Designing an antibody Fv against a bacterial SUF system NifU family Fe-S cluster assembly protein

The target is this NifU family protein, whose residues carry no prefix: MYKEEILEHFKNPRNKGVIEKPSVRVSVKNALCGDAITLTLAIRGDKIEDIKFSGIGCALVTASASLLTEHLKGKSVKILNDINDTFVLKLLGGEITPARIGCALLPLKALKQIKK

The starting Fv, numbered sequentially along its heavy (H:) and light (L:) chains, is: VH: EVQLQESGPSLVKPSQTLSLTCSVTGDLFEFSFLSWIRKFPGNKLEYMGYIFYASDTLYHPSLKSRISITRDTSKNQYYLQLNSVTTEDTATYYCARDVQEYWGQGTSVTVSS VL: DIVLTQSPATLSVTPGDSVSLSCRASQSVAAYLHWYQQKSHESPRLLIKYAIMLESGIPSRFSGSGSGTDFTLSINSVETEDFGMYFCQQWNFTTGTFGGGTKLEIK

Modelled complex:
């Protein structure tokens, strides 16, 4: 059973959408389940001014993207180098099986493809 | 690269407080876990506890009455205090970060009169 | 408390052999089971996190499997640098628990 916060972010995702003229666009796919996510970021100076996600994914992908993008908005771009799986899984909480870890970390995988 | 290094006394007398420092160099993610872990003679590992973010701590129940983990962000240092030590606290002490992908070299502590 | 039982306690092998190390949890730990290697006079080294995720820089001959209560670390074609202690750890942002370890030694 998913943590109540996961279900809330799945039902009411924050930052869902596409930034029309983004500074950065990245896309990833989970080959095992076909989930896919696209992140668009508006970066001003050294800060992530806005970030949005779109794509096709399960509740974990959506909740992970919603929680993660909400946390990153307004932060320094330096956070992109240091953010890791431990933090994302802490934000999600709950009992996640090994088969589902890839889904939970898909938005992080997209962030790690951003060129620095 | 993140690097951790433990420091402190190698010999402590029973009933005293063991105080150790973990110095961190490299990029420090503010939402990292810093854990203290010890290895007893005989290769038995015990997770002692962590400090997360500013001051969120969690301690092993068997140590909760004696342990304190703190940090000084201006120095990138983390501290372990273990009160009222006995010879059974003789161990190598490690600091480690996150889901323990980064470990210090360890510091050997003997509790003896 | 979650108890992790590692077996065997000692495993003697010749380089080139393939081996499996077992870790069994007294209750479900979901994916939150991690594997470490510790050689003499060294700090532990993370090999596998979340049961199946190979840590960056770890040779692909290492792999993890299992879920819930029964976990396995596999080494395909053991190399001389692989001898040492192997520990499993349950850690899910709580006070974790380590297994008693398996010593992998040269036959």
């Amino acid at each position: 059973m998913y943590k109540e916060e996961i279900l809330e972010h799945f039902k009411n995702p924050r930052n869902k959408g596409v930034i029309e003229k983004p500074s950065v666009r990245v896309s990833v796919k989970n080959a095992l389940c076909g989930d896919a996510i696209t992140l668009t970021l508006a970066i001003r100076g050294d800060k992530i001014e806005d970030i949005k996600f779109s794509g096709i994914g399960c509740a974990l992908v959506t909740a992970s993207a919603s929680l993660l993008t909400e946390h990153l908005k307004g932060k320094s771009v330096k956070i992109l180098n240091d953010i890791n799986d431990t933090f994302v899984l802490k934000l999600l909480g709950g009992e996640i099986t090994p088969a589902r870890i890839g889904c939970a970390l898909l938005p992080l995988k997209a962030l790690k493809q951003i060129k620095k | 690269e993140v690097q951790l290094q433990e420091s402190g006394p190698s010999l402590v007398k029973p009933s005293q407080t063991l105080s150790l420092t973990c110095s961190v160099t490299g990029d420090l993610f503010e939402f990292s876990f810093l854990s203290w872990i010890r290895k007893f003679p005989g290769n038995k590992l015990e997770y002692m506890g962590y400090i997360f973010y500013a001051s969120d701590t969690l301690y092993h129940p068997s140590l909760k009455s004696r342990i304190s983990i703190t940090r000084d962000t201006s120095k990138n240092q983390y501290y372990l205090q273990l009160n009222s030590v006995t010879t059974e606290d003789t161990a190598t002490y490690y600091c480690a970060r996150d889901v323990q992908e980064y470990w210090g070299q360890g510091t050997s502590v003997t509790v003896s009169s | 408390d979650i108890v992790l039982t590692q077996s065997p306690a000692t495993l003697s092998v010749t380089p080139g052999d393939s081996v499996s190390l077992s870790c069994r949890a007294s209750q479900s730990v979901a994916a939150y089971l991690h594997w470490y290697q510790q050689k003499s006079h060294e700090s532990p080294r993370l090999l596998i996190k979340y049961a199946i995720m190979l840590e960056s820089g770890i040779p692909s001959r290492f792999s993890g499997s299992g879920s819930g209560t029964d976990f396995t670390l596999s080494i395909n074609s053991v190399e001389t640098e692989d001898f040492g202690m192997y520990f499993c750890q349950q850690w899910n942002f709580t006070t974790g628990t380590f297994g008693g370890g398996t010593k992998l030694e040269i036959k």

All structures and outcomes here are computed predictions, and none has been measured.

What happens if we make L:Y32R, L:K49M and L:Y50T together? The mutant is predicted to bind far worse. In the parent sequence, L:Y32 hydrogen-bonds to the backbone of G94, L:K49 forms a salt bridge with D85, and L:Y50 lies against D85, L89 and I101. The mutant cannot be placed reliably on the target. Losing two rings and a charge partner for D85 plausibly explains this, though we cannot apportion the blame. We keep the starting sequence.

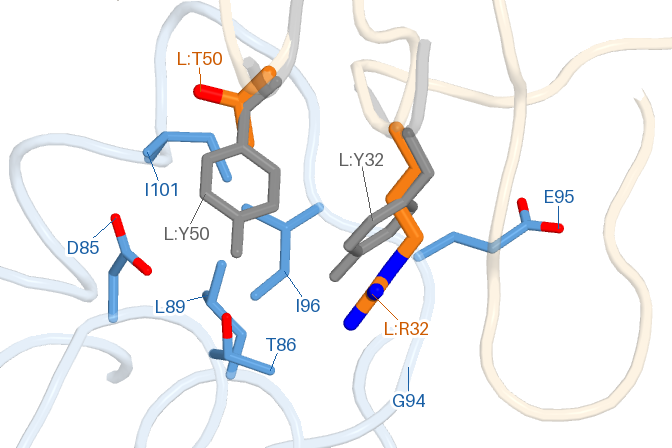
L:Y50T and L:Y32R are overlaid on the parent pose near D85, L89, G94 and I101, with old side chains gray, new ones orange and target residues blue. Each close-up shows one of several predicted models, with close polar atoms joined by dashes; the text counts only contacts that most of the models share.

What about adding a single hydroxyl, with L:F93Y? This scores below the parent sequence and is dropped. The phenylalanine in CDR-L3 rests against T86, L89 and K90 on a target helix. Tyrosine keeps all of these and adds a hydrogen bond to the backbone of T86, so the contacts do not explain the decline. Perhaps taking the hydroxyl out of water costs more than the bond returns.

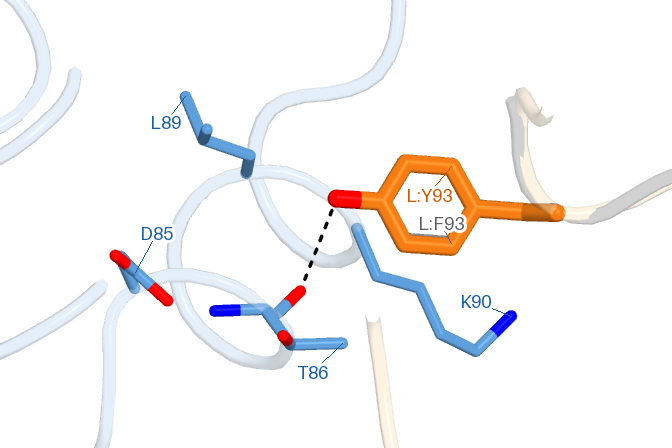
L:F93Y is shown beside target residues T86, L89 and K90.

How does the combination of H:V99Q, L:A30Y and L:A31F fare? It is predicted to be very harmful, and we discard it. H:V99 only grazes T86, but the two CDR-L1 alanines sit close against the target: L:A30 meets E95, while L:A31 makes a backbone-to-backbone hydrogen bond with I96 and touches T97, P98 and I101. No dependable complex emerges for the mutant. Where backbones approach this closely, there may be no room for aromatic rings.

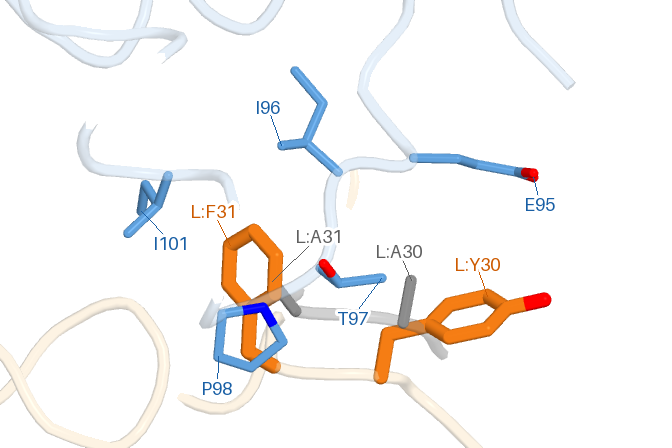
L:A31F and L:A30Y appear with the target's E95 to P98 and I101.

And if we try L:A30T, L:I52V and L:W91F? The mutant scores far below the parent sequence, which stays. Threonine only brushes the target loop where alanine sat against E95, and the smaller valine and phenylalanine lose hold of P98 and T86, respectively. The bond from L:A31 to I96 also goes, as does the contact of L:A51 with P98. Chemically modest changes seem, together, to unseat the light chain.

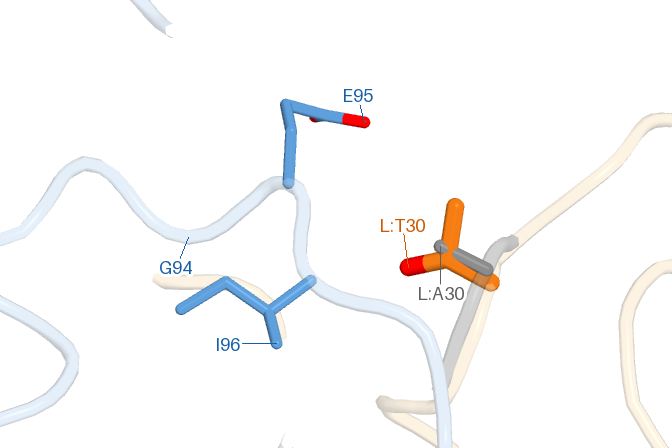
L:A30T is drawn next to target residues G94, E95 and I96.

What does L:Y50R do on its own? It is predicted to bind much worse and is not kept. Like the tyrosine, arginine touches L89 and I101, and it replaces packing against D85 with a salt bridge. Elsewhere, however, H:F31 leaves H71, L:A51 leaves P98 and L:M53 leaves L105. This partly hydrophobic patch appears to suit a flat ring, which may also help position the surrounding interface.

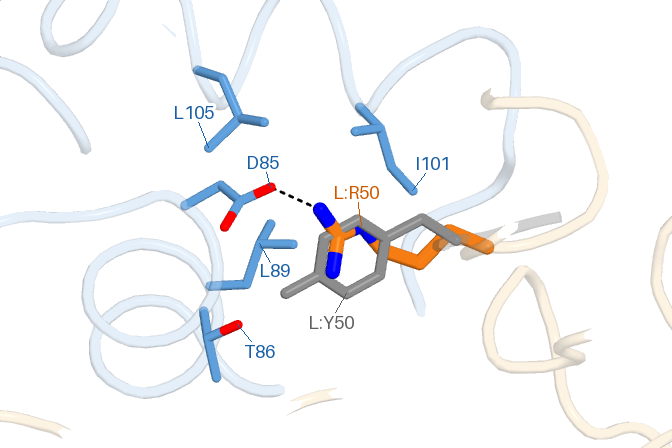
L:Y50R is shown among target residues D85, L89, I101 and L105.

What should we expect from H:F33N, L:I52L and L:F93A? Together they score far below the parent sequence, so none is retained. Both phenylalanines originally cover T86 and K90, with L:F93 also reaching L89, while L:I52 touches P98. The mutant's position is too uncertain to read contacts from, but stripping two rings from the same helix is a likely cause.

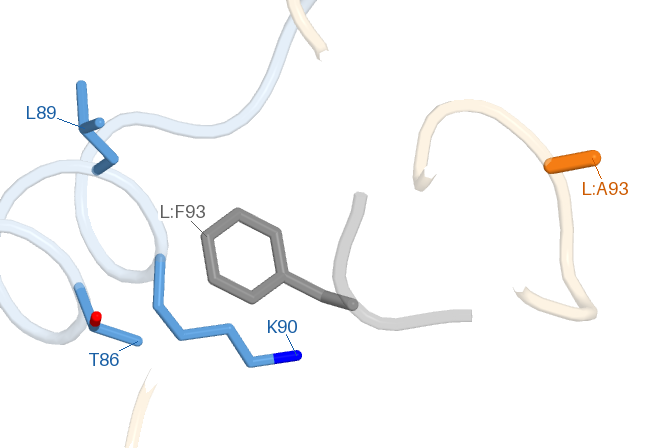
L:F93A is superimposed on the parent pose beside T86, L89 and K90.

Where do H:F31R, L:A51L and L:F93V take us? Predicted binding is far worse, and the parent sequence stands. Arginine puts a charge where H:F31 met H71 and F87, leucine adds bulk where L:A51 met P98, and valine offers less surface to T86, L89 and K90. Any of these could matter, and without a trustworthy model of the complex we cannot choose.

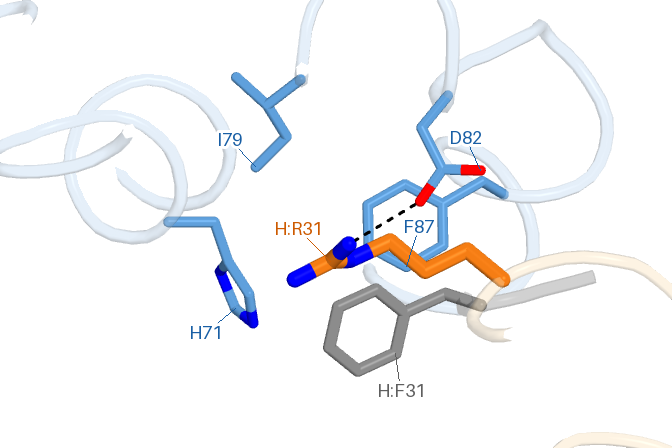
H:F31R appears with target residues H71, I79, D82 and F87.

What if we remove a side chain, with H:F29G? The mutation is predicted to be harmful and is left behind. This CDR-H1 phenylalanine covers I79, D82, I83 and F87, whereas glycine makes only glancing contact with D82. L:Y50 also stops packing against D85. Uncovering a largely hydrophobic patch is the probable cost, and a more flexible loop may add to it.

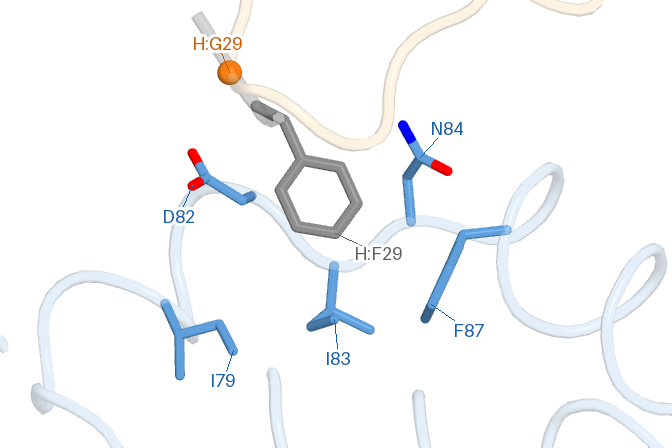
H:F29G is shown facing target residues I79, D82, I83 and F87.

How does the target respond to H:F31W? The change is predicted to be harmless, scoring about level with the parent sequence. Tryptophan lies against H71 and F87 just as phenylalanine does. The site seems to have room for a larger ring, but that ring finds no new partner. We stay with phenylalanine.

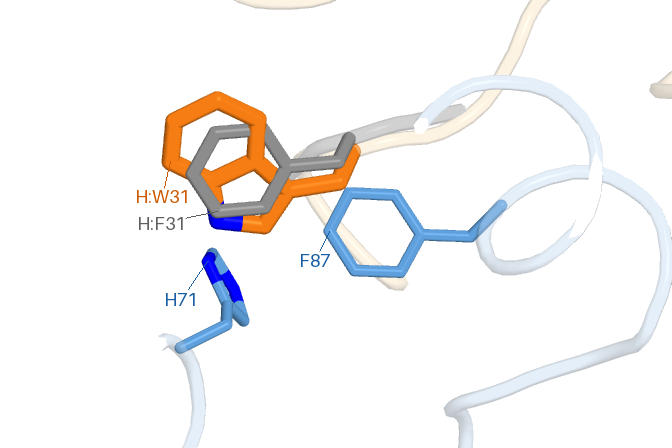
H:F31W is drawn with the target's H71 and F87.

What comes of combining H:D98I, L:A51L and L:F93I? The mutant scores far below the parent sequence and is set aside. H:D98 in CDR-H3 hydrogen-bonds to N84 and touches T86, and an isoleucine side chain cannot make such a bond. The other mutations enlarge the residue beside P98 and remove the ring over T86, L89 and K90. No convincing arrangement is found, so each remains only a suspect.

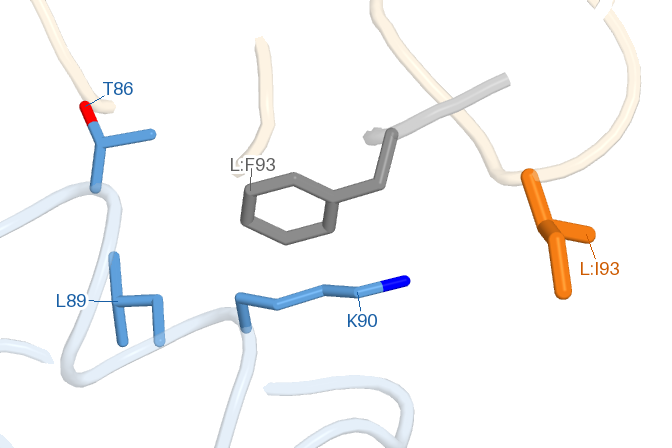
L:F93I is placed on the parent pose near T86, L89 and K90.

Does H:F52Y make a difference? Yes, it is predicted to bind better, and this mutant becomes the parent sequence. Either ring at this CDR-H2 position lies against K90, so the contacts offer no clear reason. One possibility is that tyrosine preserves packing along the lysine's hydrocarbon stem while presenting a more polar edge to water.

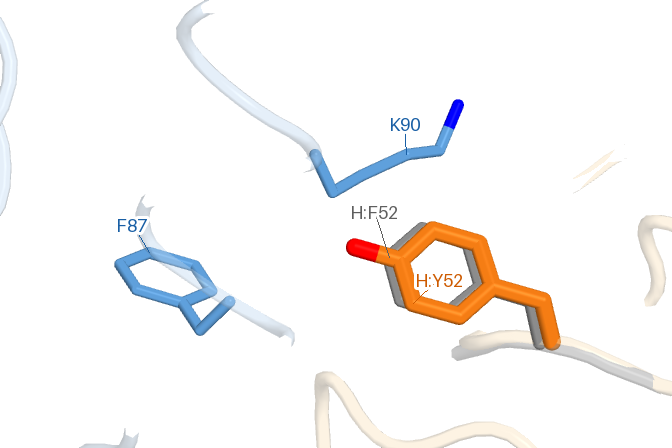
H:F52Y is shown alongside target residues F87 and K90.

What about the same exchange in CDR-H1, H:F33Y? It scores below the new parent sequence, so phenylalanine remains. H:F33 touches both T86 and K90, but tyrosine holds only T86. The hydroxyl may force the ring to shift away from the lysine. Notice that one substitution can have opposite effects at two positions facing the same target residue.

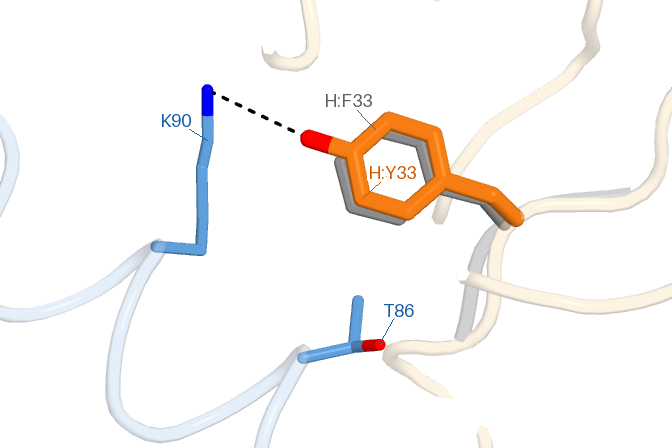
H:F33Y appears beside the target's T86 and K90.

How do H:F33L, L:Y32F and L:F93Y behave as a group? They are predicted to be very harmful and are not adopted. Leucine keeps T86 but loses K90. L:F32 touches I101 but lacks the hydroxyl for bonding to G94, while L:Y93 retains the parent's contacts. Elsewhere, H:D56 gains a salt bridge to K90, H:Y52 and H:D98 make new interactions with T86, and H:D27 no longer sits near the like-charged D82. Yet H:F29 loses I79 and I83, suggesting a shifted fit for which these gains cannot compensate.

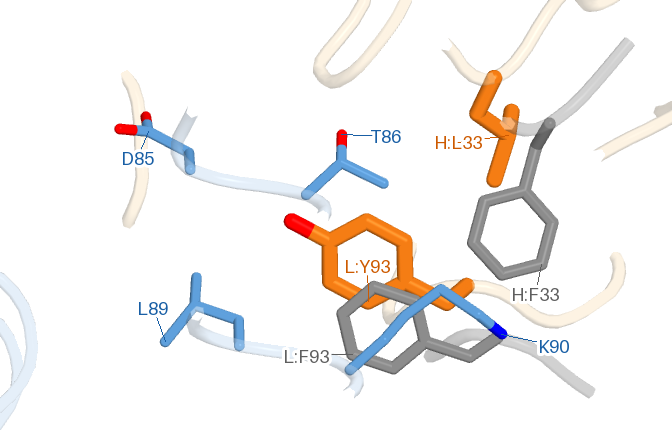
L:F93Y and H:F33L are drawn around target residues D85, T86, L89 and K90.

What follows from deleting a methyl group, with L:A31G? The mutant is predicted to bind about as well as the parent sequence, which we retain. Glycine gives up contact with T97, P98 and I101 but preserves the backbone hydrogen bond to I96, and L:Y32 picks up E95. The backbone seems to matter more here than the methyl.

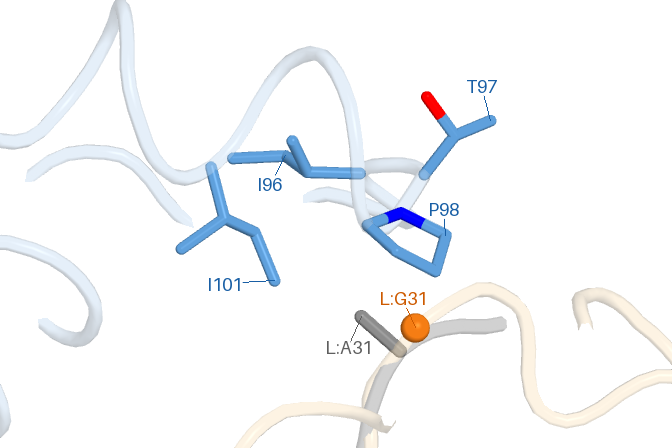
L:A31G is shown with target residues I96, T97, P98 and I101.

What is the effect of H:F29M, H:D98P and L:Y50G? This mutant scores far below the parent sequence and goes no further. It removes the ring covering I79, I83 and F87, the side chain bonding to N84, and the ring against D85, L89 and I101. Proline and glycine may also reshape their loops. With no reliable placement of the mutant, these effects cannot be separated.

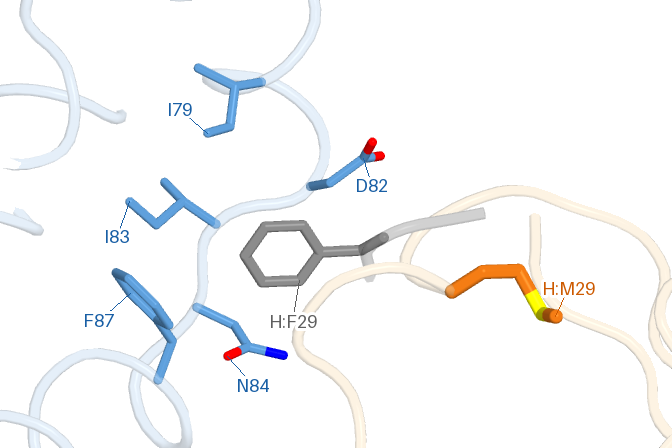
H:F29M is overlaid on the parent pose by I79, D82, I83 and F87.

And L:A31Y alone? It is predicted to bind far worse, so alanine stays. Alanine fits against T97, P98 and I101 while its backbone bonds to I96, but the tyrosine mutant finds no well-defined position on the target. Since glycine is tolerated and the mutant containing phenylalanine here also fares badly, crowding is the natural inference.

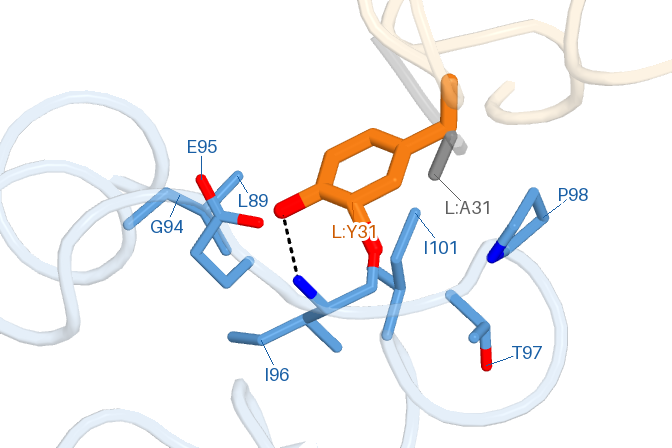
L:A31Y appears with the target's G94 to P98, L89 and I101.

What do we get from H:L28S, H:S32K and H:D98N? The set is predicted to be helpful, and all three join the parent sequence. Neither H:L28 nor H:S32 has a stable target contact, whereas the new serine hydrogen-bonds to D82 and the lysine lightly touches D82 and N84. H:N98 keeps T86 but loses the bond to N84. CDR-H1 also rearranges: H:F29 releases I79, D82 and I83, while H:F31 takes up I79 and D82, and H:E30 meets D82. A more positive binder may suit the acidic D82 and D85, although no single mutation can be credited.

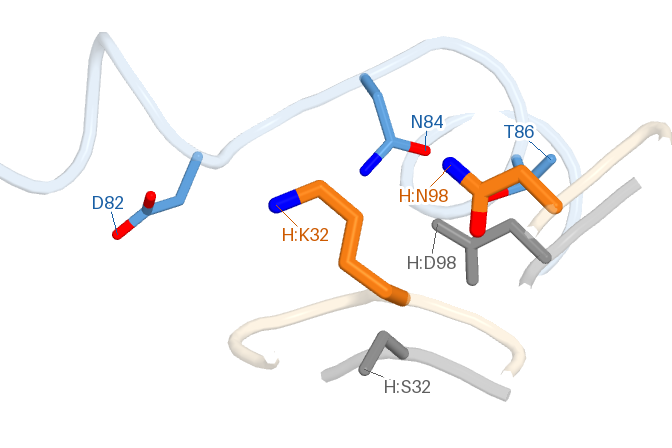
H:D98N and H:S32K are shown near target residues D82, N84 and T86.

How about H:F31Y, H:S55G and L:T94K? The mutant scores above the parent sequence, and all three are carried forward. H:Y31 keeps the phenylalanine's contacts with I79, D82, I83 and F87 and its backbone hydrogen bond to N84, and adds packing and a hydrogen bond with H71. The other two positions have no lasting target contact before or after. Tyrosine is therefore the likeliest contributor, though it is not tested alone. The gain comes despite H:E101 now lying near the like-charged D85.

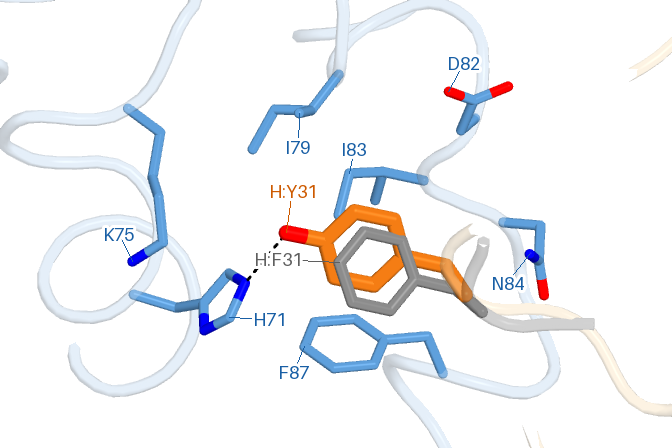
H:F31Y is drawn among target residues H71, I79, D82, I83, N84 and F87.

The best design overall carries H:L28S, H:F31Y, H:S32K, H:F52Y, H:S55G, H:D98N and L:T94K. It is predicted to bind far better than the start, and its interface is modelled with confidence. Its sequence is: VH: EVQLQESGPSLVKPSQTLSLTCSVTGDSFEYKFLSWIRKFPGNKLEYMGYIYYAGDTLYHPSLKSRISITRDTSKNQYYLQLNSVTTEDTATYYCARNVQEYWGQGTSVTVSS VL: DIVLTQSPATLSVTPGDSVSLSCRASQSVAAYLHWYQQKSHESPRLLIKYAIMLESGIPSRFSGSGSGTDFTLSINSVETEDFGMYFCQQWNFKTGTFGGGTKLEIK

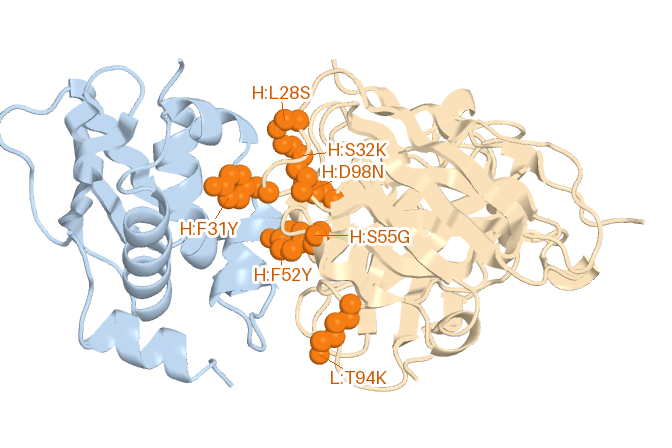
The whole final complex shows the target in pale blue, the binder in pale orange, and side chains that differ from the start as orange spheres.

So what does this target want from a binder? The predictions favor aromatic rings along its helical surface: phenylalanines at H:33 and L:93 over T86 and K90, tyrosine at H:52 against K90, and tyrosine at L:50 across D85, L89 and I101. They also favor covering I79, I83 and F87, which tyrosine at H:31 does while bonding to H71. Around D82, the best design offers a hydrogen bond from H:S28 and a salt bridge from H:K32, with neutral H:N98 against T86, although these three are supported only as a set. Against the loop at I96, L:31 should be small enough to let the backbones pair.

The predictions argue against a bulky residue at L:31, arginine at L:50, and tyrosine at H:33 or L:93, and every combination that removes either of those last two rings fares badly. They also caution against judging a mutation by a new hydrogen bond or salt bridge alone, since several mutants gain one and still score below their parent sequence.